# Fitting an antibody to an acidic patch with exposed hydrophobic side chains

How can a binder cover a cluster of carboxylates without stranding their charges, while also fitting the greasy side chains beside them? That is the problem at this site on an Hpt domain-containing protein from Sulfurimonas. All structures and outcomes here are computational predictions, not experimental measurements.

Target sequence: MNYLINLKDIADELDFDVEDVEMIMDSFMEESKSNLKQLKIAVESNDIEQITQSSHAIKGSASNILLNDITSAAKEIEDNTREGNSIDYMGKYIKLEKLLQGLIDEE

Starting antibody Fv, heavy and light variable domains: VH: EVQLQQSGPELVKPGASVKMSCKASGYIYKYATMNWVKQSHGKSLEWIGRIRLFDGKTFYNQKFKGKATLTVDKSSRTAHMELRSLTSADSALYFCVRKEGPSGSLMDYWGQGTTVTVSS VL: DILLTQSPAILSVSPGERVSFSCRASQSISKYLHWYQQRTNGSPRLVIKYASTLASGIPSRFSGSGSGTDFTLSINSVESEDIADYYCQQTDSRPRTFGGGTKLEIK

Numbering runs sequentially along each chain. Antibody residues are marked heavy or light; all others belong to the target.

At the start, the light chain faces helical Asp9, Asp12 and Glu13, and both chains converge on Asp15 in a loop. Heavy-chain aromatics cover Leu14, Phe16, Ile24 and Asn64. Each mutant is compared with the parent, meaning the best design so far.

## 1. What do heavy K30V and light T91D do?

The pair is expected to hurt. In the parent, heavy Lys30 (CDR-H1) rests against Asn64 and light Thr91 (CDR-L3) hydrogen-bonds to Asp12. The mutant has no reliable pose, but an aspartate beside Asp12 would plausibly be repelled.

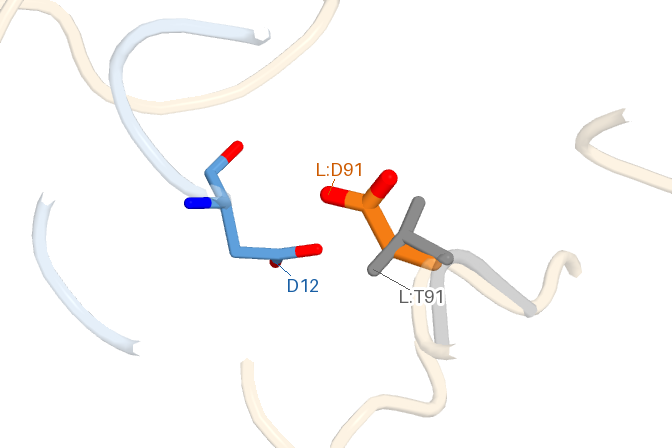
Light T91D near Asp12, overlaid on the parent's pose, with the old side chain gray, the new one orange and target residues blue. Here and below, any dashes link polar atoms that lie close in one sampled model; some don't hold up in repeat predictions, and the text doesn't count them.

## 2. How do heavy G104Y and light D92T fare?

The modelled interaction gets weaker. Heavy Gly104 (CDR-H3) only grazes Asn68, and light Asp92 (CDR-L3) bonds to Lys8 through its backbone, as threonine could too. The mutant's placement is uncertain, so the contacts leave the loss unexplained.

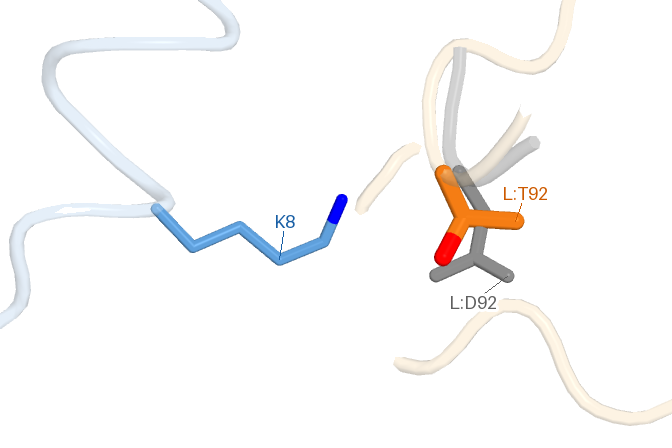
Light D92T near Lys8, overlaid on the parent's pose.

## 3. What follows from heavy N35R, L106I and M107E?

Together they are predicted to stabilize the complex, and all are carried forward. In CDR-H1, heavy Arg35 turns a hydrogen bond to Asp15 into a salt bridge. In CDR-H3, heavy Ile106 meets hydrophobic Leu66 where leucine lay against Glu13, while heavy Glu107 makes no lasting contact. Both new pairings make chemical sense, though neither is tested alone.

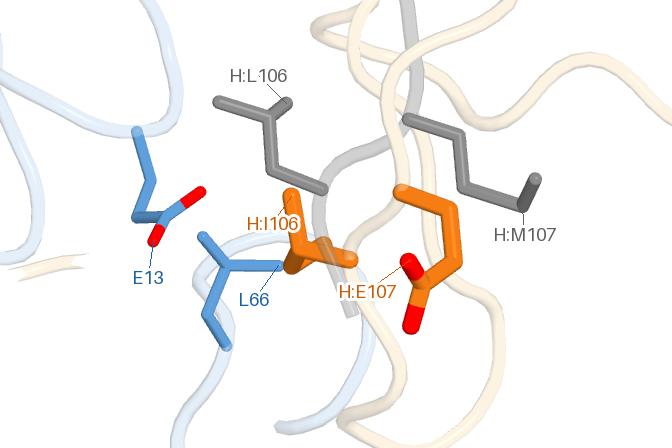
Heavy L106I and M107E with Glu13 and Leu66.

## 4. What about light Y50N, D92Q and R96G?

These are predicted to diminish binding sharply. The parent's light Tyr50 (CDR-L2) hydrogen-bonds to Asp12 and Glu13, and light Arg96 (CDR-L3) forms salt bridges with Asp12 and Asp15. No dependable pose emerges, but shortening both probably deprives those acids of partners.

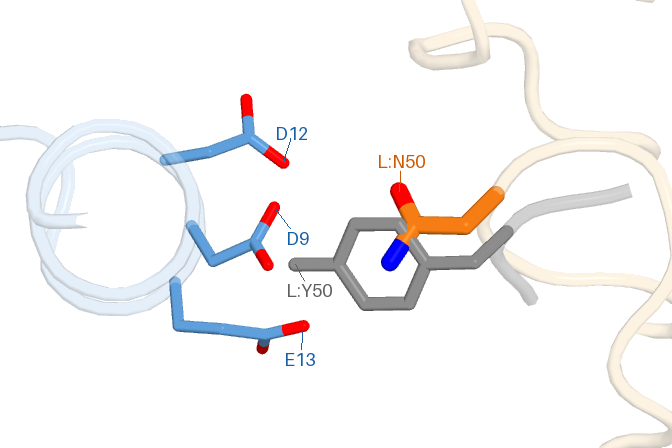
Light Y50N with Asp9, Asp12 and Glu13.

## 5. How does CDR-L3 respond to light T91S and R96Y?

The combination is computed to be favorable and joins the parent. Light Ser91 keeps the hydrogen bond to Asp12, while light Tyr96 replaces arginine's salt bridges with a hydrogen bond to Asp15. With heavy Arg35 already at Asp15, a neutral donor may suit this spot better than another cation.

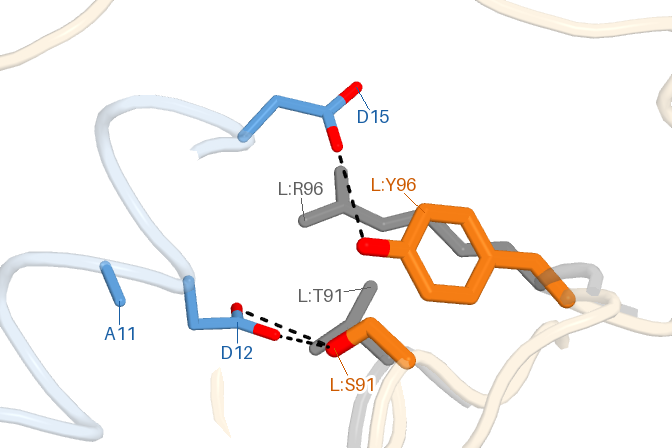
Light R96Y and T91S with Ala11, Asp12 and Asp15.

## 6. What comes of heavy T33Q, heavy I106W and light K31V?

The modelled interaction gets much weaker. In the parent, heavy Thr33 (CDR-H1) fits against Asp15 and Phe16, heavy Ile106 against Glu13, Leu14 and Leu66, and light Lys31 (CDR-L1) pairs with Asp9. Added bulk and a missing charge are plausible causes, although the mutant cannot be placed reliably.

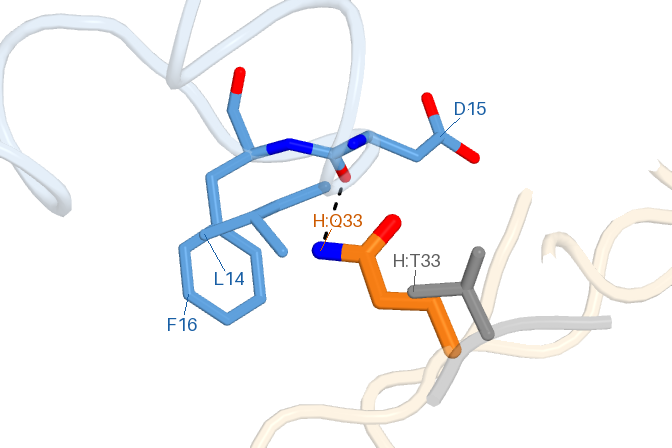
Heavy T33Q with Leu14, Asp15 and Phe16.

## 7. What do heavy G101N and P102I do in CDR-H3?

They are predicted to boost binding, and both are kept. Neither old residue holds a steady contact. Heavy Asn101 now hydrogen-bonds to the backbone of Ser63, while heavy Ile102 stays unengaged. Replacing glycine and proline may also reshape the loop, so the new bond need not be the cause.

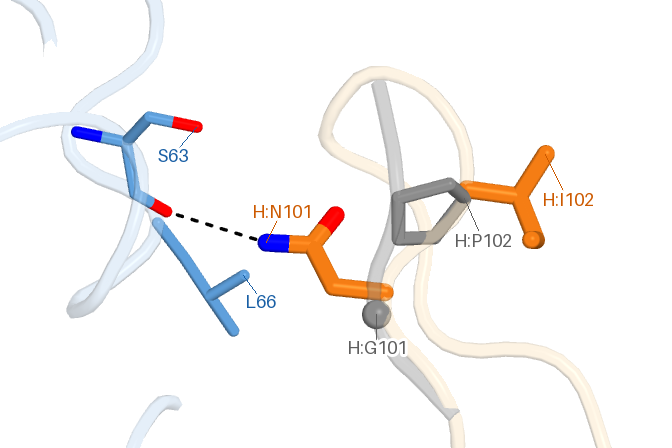
Heavy G101N and P102I with Ser63 and Leu66.

## 8. What if heavy R35N, heavy N101G and light Y96R are combined?

These reversions are expected to hurt badly. Heavy Asn35 hardly reaches Asp15, heavy Gly101 loses Ser63, and heavy Lys57 (CDR-H2) lets go of Asp17. Light Arg96 regains salt bridges to Asp12 and Asp15, apparently without compensating.

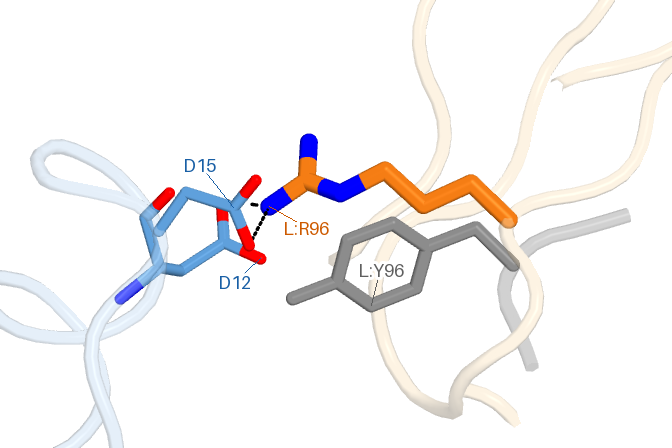
Light Y96R with Asp12 and Asp15.

## 9. How do light Y50D and D92N compare with the parent?

They are computed to be unfavorable. Light Asp50 puts negative charge beside Asp12 and Glu13, where tyrosine offered packing and hydrogen bonds. Light Asn92 keeps its backbone bond to Lys8 but loses the salt bridge. Both changes probably worsen the charge match, despite a new bridge from light Lys49 to Glu13.

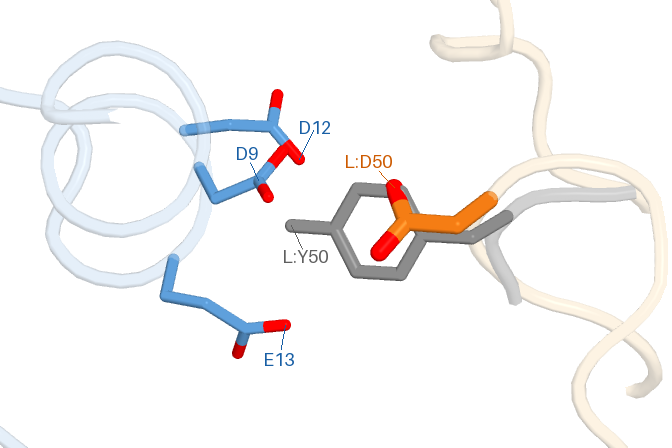
Light Y50D with Asp9, Asp12 and Glu13.

## 10. What happens with heavy Y29R and light Y32L?

The pair is predicted to destabilize the complex greatly. Heavy Tyr29 (CDR-H1) covers Leu14 and Asn64 and bonds to the Asn64 backbone; arginine merely brushes them. Light Tyr32 (CDR-L1) lies against Lys8 and Asp12 and bonds to Asp9; leucine makes only glancing contact. Both sites appear to favor a broad ring.

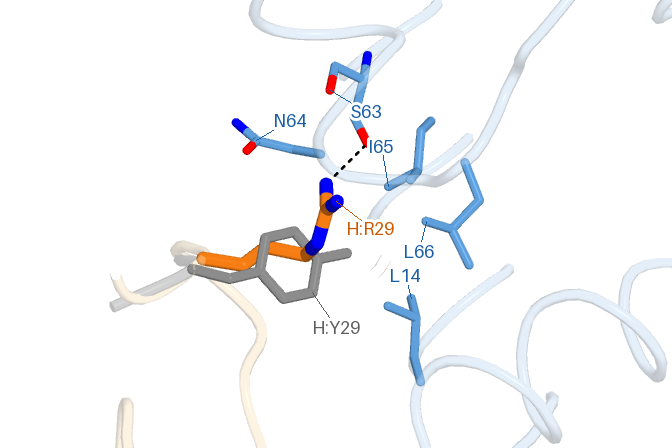
Heavy Y29R with Leu14, Ser63, Asn64, Ile65 and Leu66.

## 11. Where do heavy T33S, R35N and N101G lead?

A large drop in binding is predicted, and the pose is uncertain. Serine lacks a methyl group that may help heavy Thr33 pack against Phe16. The other changes remove the side chains that pair with Asp15 and Ser63, so the blame cannot be divided.

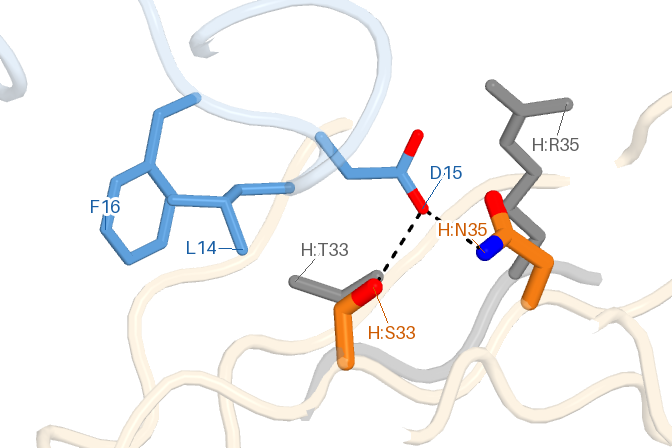
Heavy T33S and R35N with Leu14, Asp15 and Phe16.

## 12. What is the effect of light H34Y and K49P?

This mutant is expected to hurt binding. Light Tyr34 (CDR-L1) gains a hydrogen bond to Asp12, which histidine only skims, while light Pro49 loses lysine's faint contact with Glu13. Heavy Tyr29 also releases Asn64. A proline in the framework might distort the neighboring loop and shift the fit.

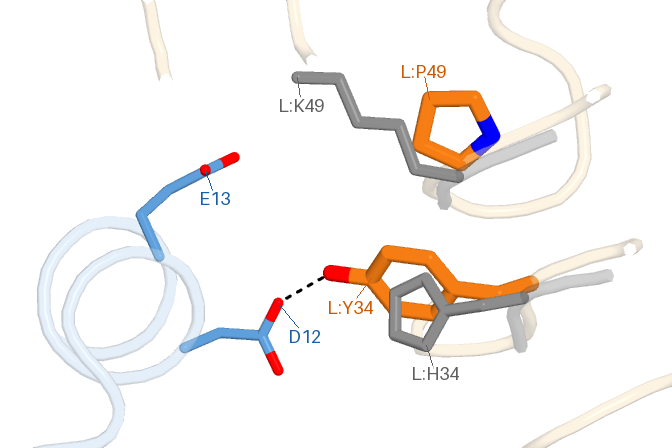
Light H34Y and K49P with Asp12 and Glu13.

## 13. How do heavy Y29F, light Y50R and light R94D perform?

The trio is computed to be strongly unfavorable. Heavy Phe29 keeps its packing but cannot bond to the Asn64 backbone. Light Arg50 gains salt bridges to Asp12 and Glu13. Light Asp94 (CDR-L3) gives up arginine's bridges to Asp15 and Asp17, a charge reversal that is probably costly beside this acidic loop.

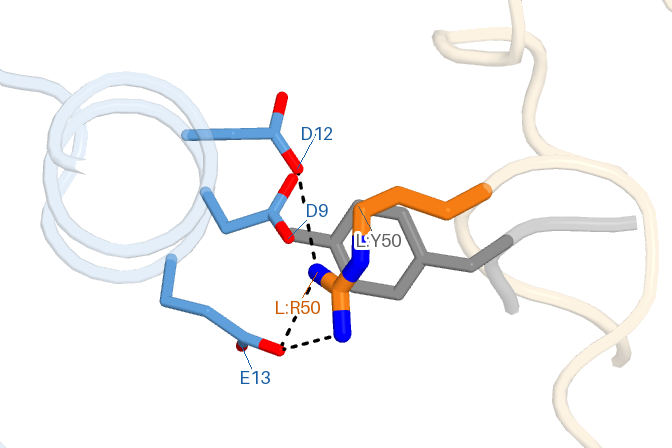
Light Y50R with Asp9, Asp12 and Glu13.

## 14. And heavy G104M with light Y50R?

The modelled interaction weakens. Heavy Met104 keeps the backbone bond to Asn68 and adds packing on Thr71. Light Arg50 again bridges Asp12 and Glu13, replacing tyrosine's ring and hydrogen bonds. The contacts offer no clear explanation, though tyrosine's shape or glycine's flexibility may matter.

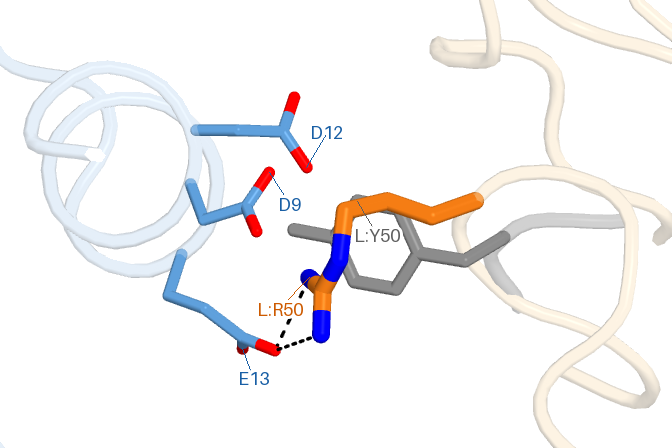
Light Y50R with Asp9, Asp12 and Glu13.

## 15. What results from heavy Y31R, light Y50G and light Y96F?

Binding is predicted to diminish greatly. Heavy Arg31 (CDR-H1) still touches Phe16 and Ile24 but loses tyrosine's reach to Asn64 and Ile65. Light Gly50 abandons Asp12 and Glu13, and light Phe96 has no hydroxyl for Asp15. Each loss could contribute.

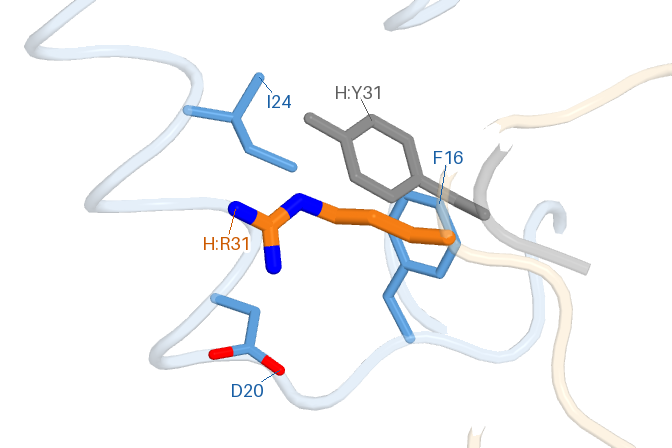
Heavy Y31R with Phe16, Asp20 and Ile24, the parent overlaid on the mutant's pose.

## 16. What do heavy R50K and light Y32E bring?

They are expected to hurt considerably. Heavy Lys50 (CDR-H2) preserves arginine's contacts with Asp15 and adds a salt bridge. Light Glu32 loses tyrosine's contacts and sits close to Asp12, while light Tyr50 and Ser91 lose their bonds to that carboxylate. Repulsion there is the likelier culprit.

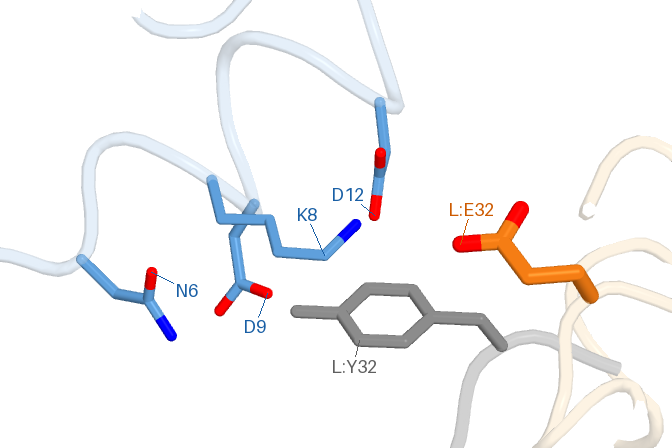
Light Y32E with Asn6, Lys8, Asp9 and Asp12.

## 17. How does the complex take heavy T33N and N101G?

Marked destabilization is predicted. Heavy Asn33 trades packing on Phe16 for a bond to the Leu14 backbone, heavy Gly101 loses Ser63, and heavy Lys57 drops its bridges to Asp17 and Asp20. Either change could be responsible.

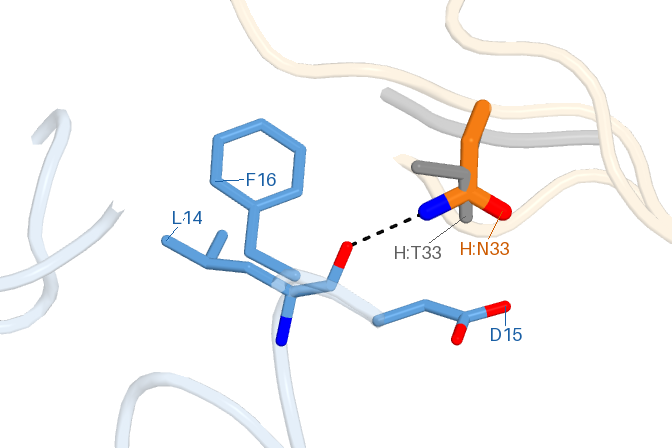
Heavy T33N with Leu14, Asp15 and Phe16.

## 18. What about heavy Y31F and N101L?

The modelled interaction is essentially unchanged, and the parent stays. Heavy Phe31 retains Phe16, Ile24 and Asn64, losing only Ile65. Heavy Leu101 just skirts Ser63 and Leu66. This suggests that both the tyrosine hydroxyl and the Ser63 bond are dispensable, unless the changes offset each other.

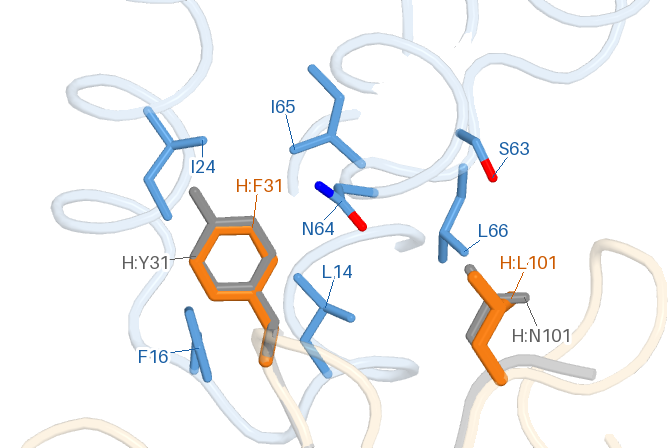
Heavy Y31F and N101L with Leu14, Phe16, Ile24 and Ser63 to Leu66.

## The best design

Mutant 7 is the overall best, carrying heavy N35R, G101N, P102I, L106I and M107E with light T91S and R96Y. It is predicted to bind far better than the start, with moderate confidence in the modelled interface.

Final sequence: VH: EVQLQQSGPELVKPGASVKMSCKASGYIYKYATMRWVKQSHGKSLEWIGRIRLFDGKTFYNQKFKGKATLTVDKSSRTAHMELRSLTSADSALYFCVRKENISGSIEDYWGQGTTVTVSS VL: DILLTQSPAILSVSPGERVSFSCRASQSISKYLHWYQQRTNGSPRLVIKYASTLASGIPSRFSGSGSGTDFTLSINSVESEDIADYYCQQSDSRPYTFGGGTKLEIK

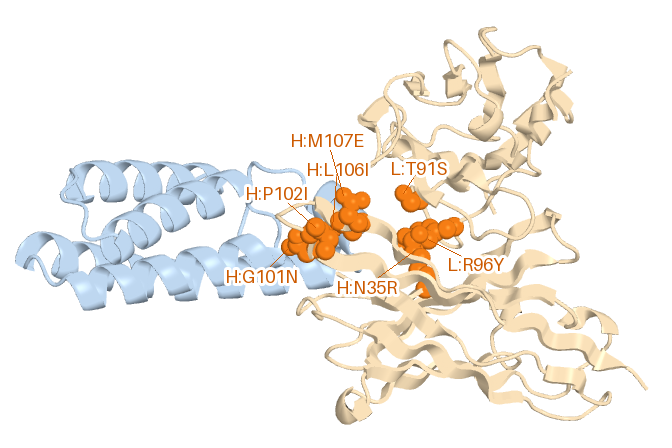
The final complex, target pale blue and binder pale orange, with changed side chains as orange spheres.

## What this target wants

The predictions favor a mixture of cations and neutral donors around the acids, though every mutant combines changes, so individual roles are inferred. Asp15 is the hub, held by heavy Arg35 and Arg50 and light Arg94 and Tyr96. Asp12 suits hydroxyls at light 50 and 91, with a tyrosine at light 32 alongside. Light Lys31 and heavy Arg52 and Lys57 pair with the outlying aspartates, and light Asp92 with Lys8.

For the hydrophobic patch, the predictions favor aromatic rings at heavy 29 and 31, compact threonine at heavy 33 and isoleucine at heavy 106. Heavy 101 appears to accept asparagine or leucine, whereas every mutant restoring glycine fares much worse.

The predictions argue against acids at light 32, 50, 91 and 94, and against trading the contacting rings for small or flexible side chains. Extra salt bridges alone do not ensure stronger predicted binding.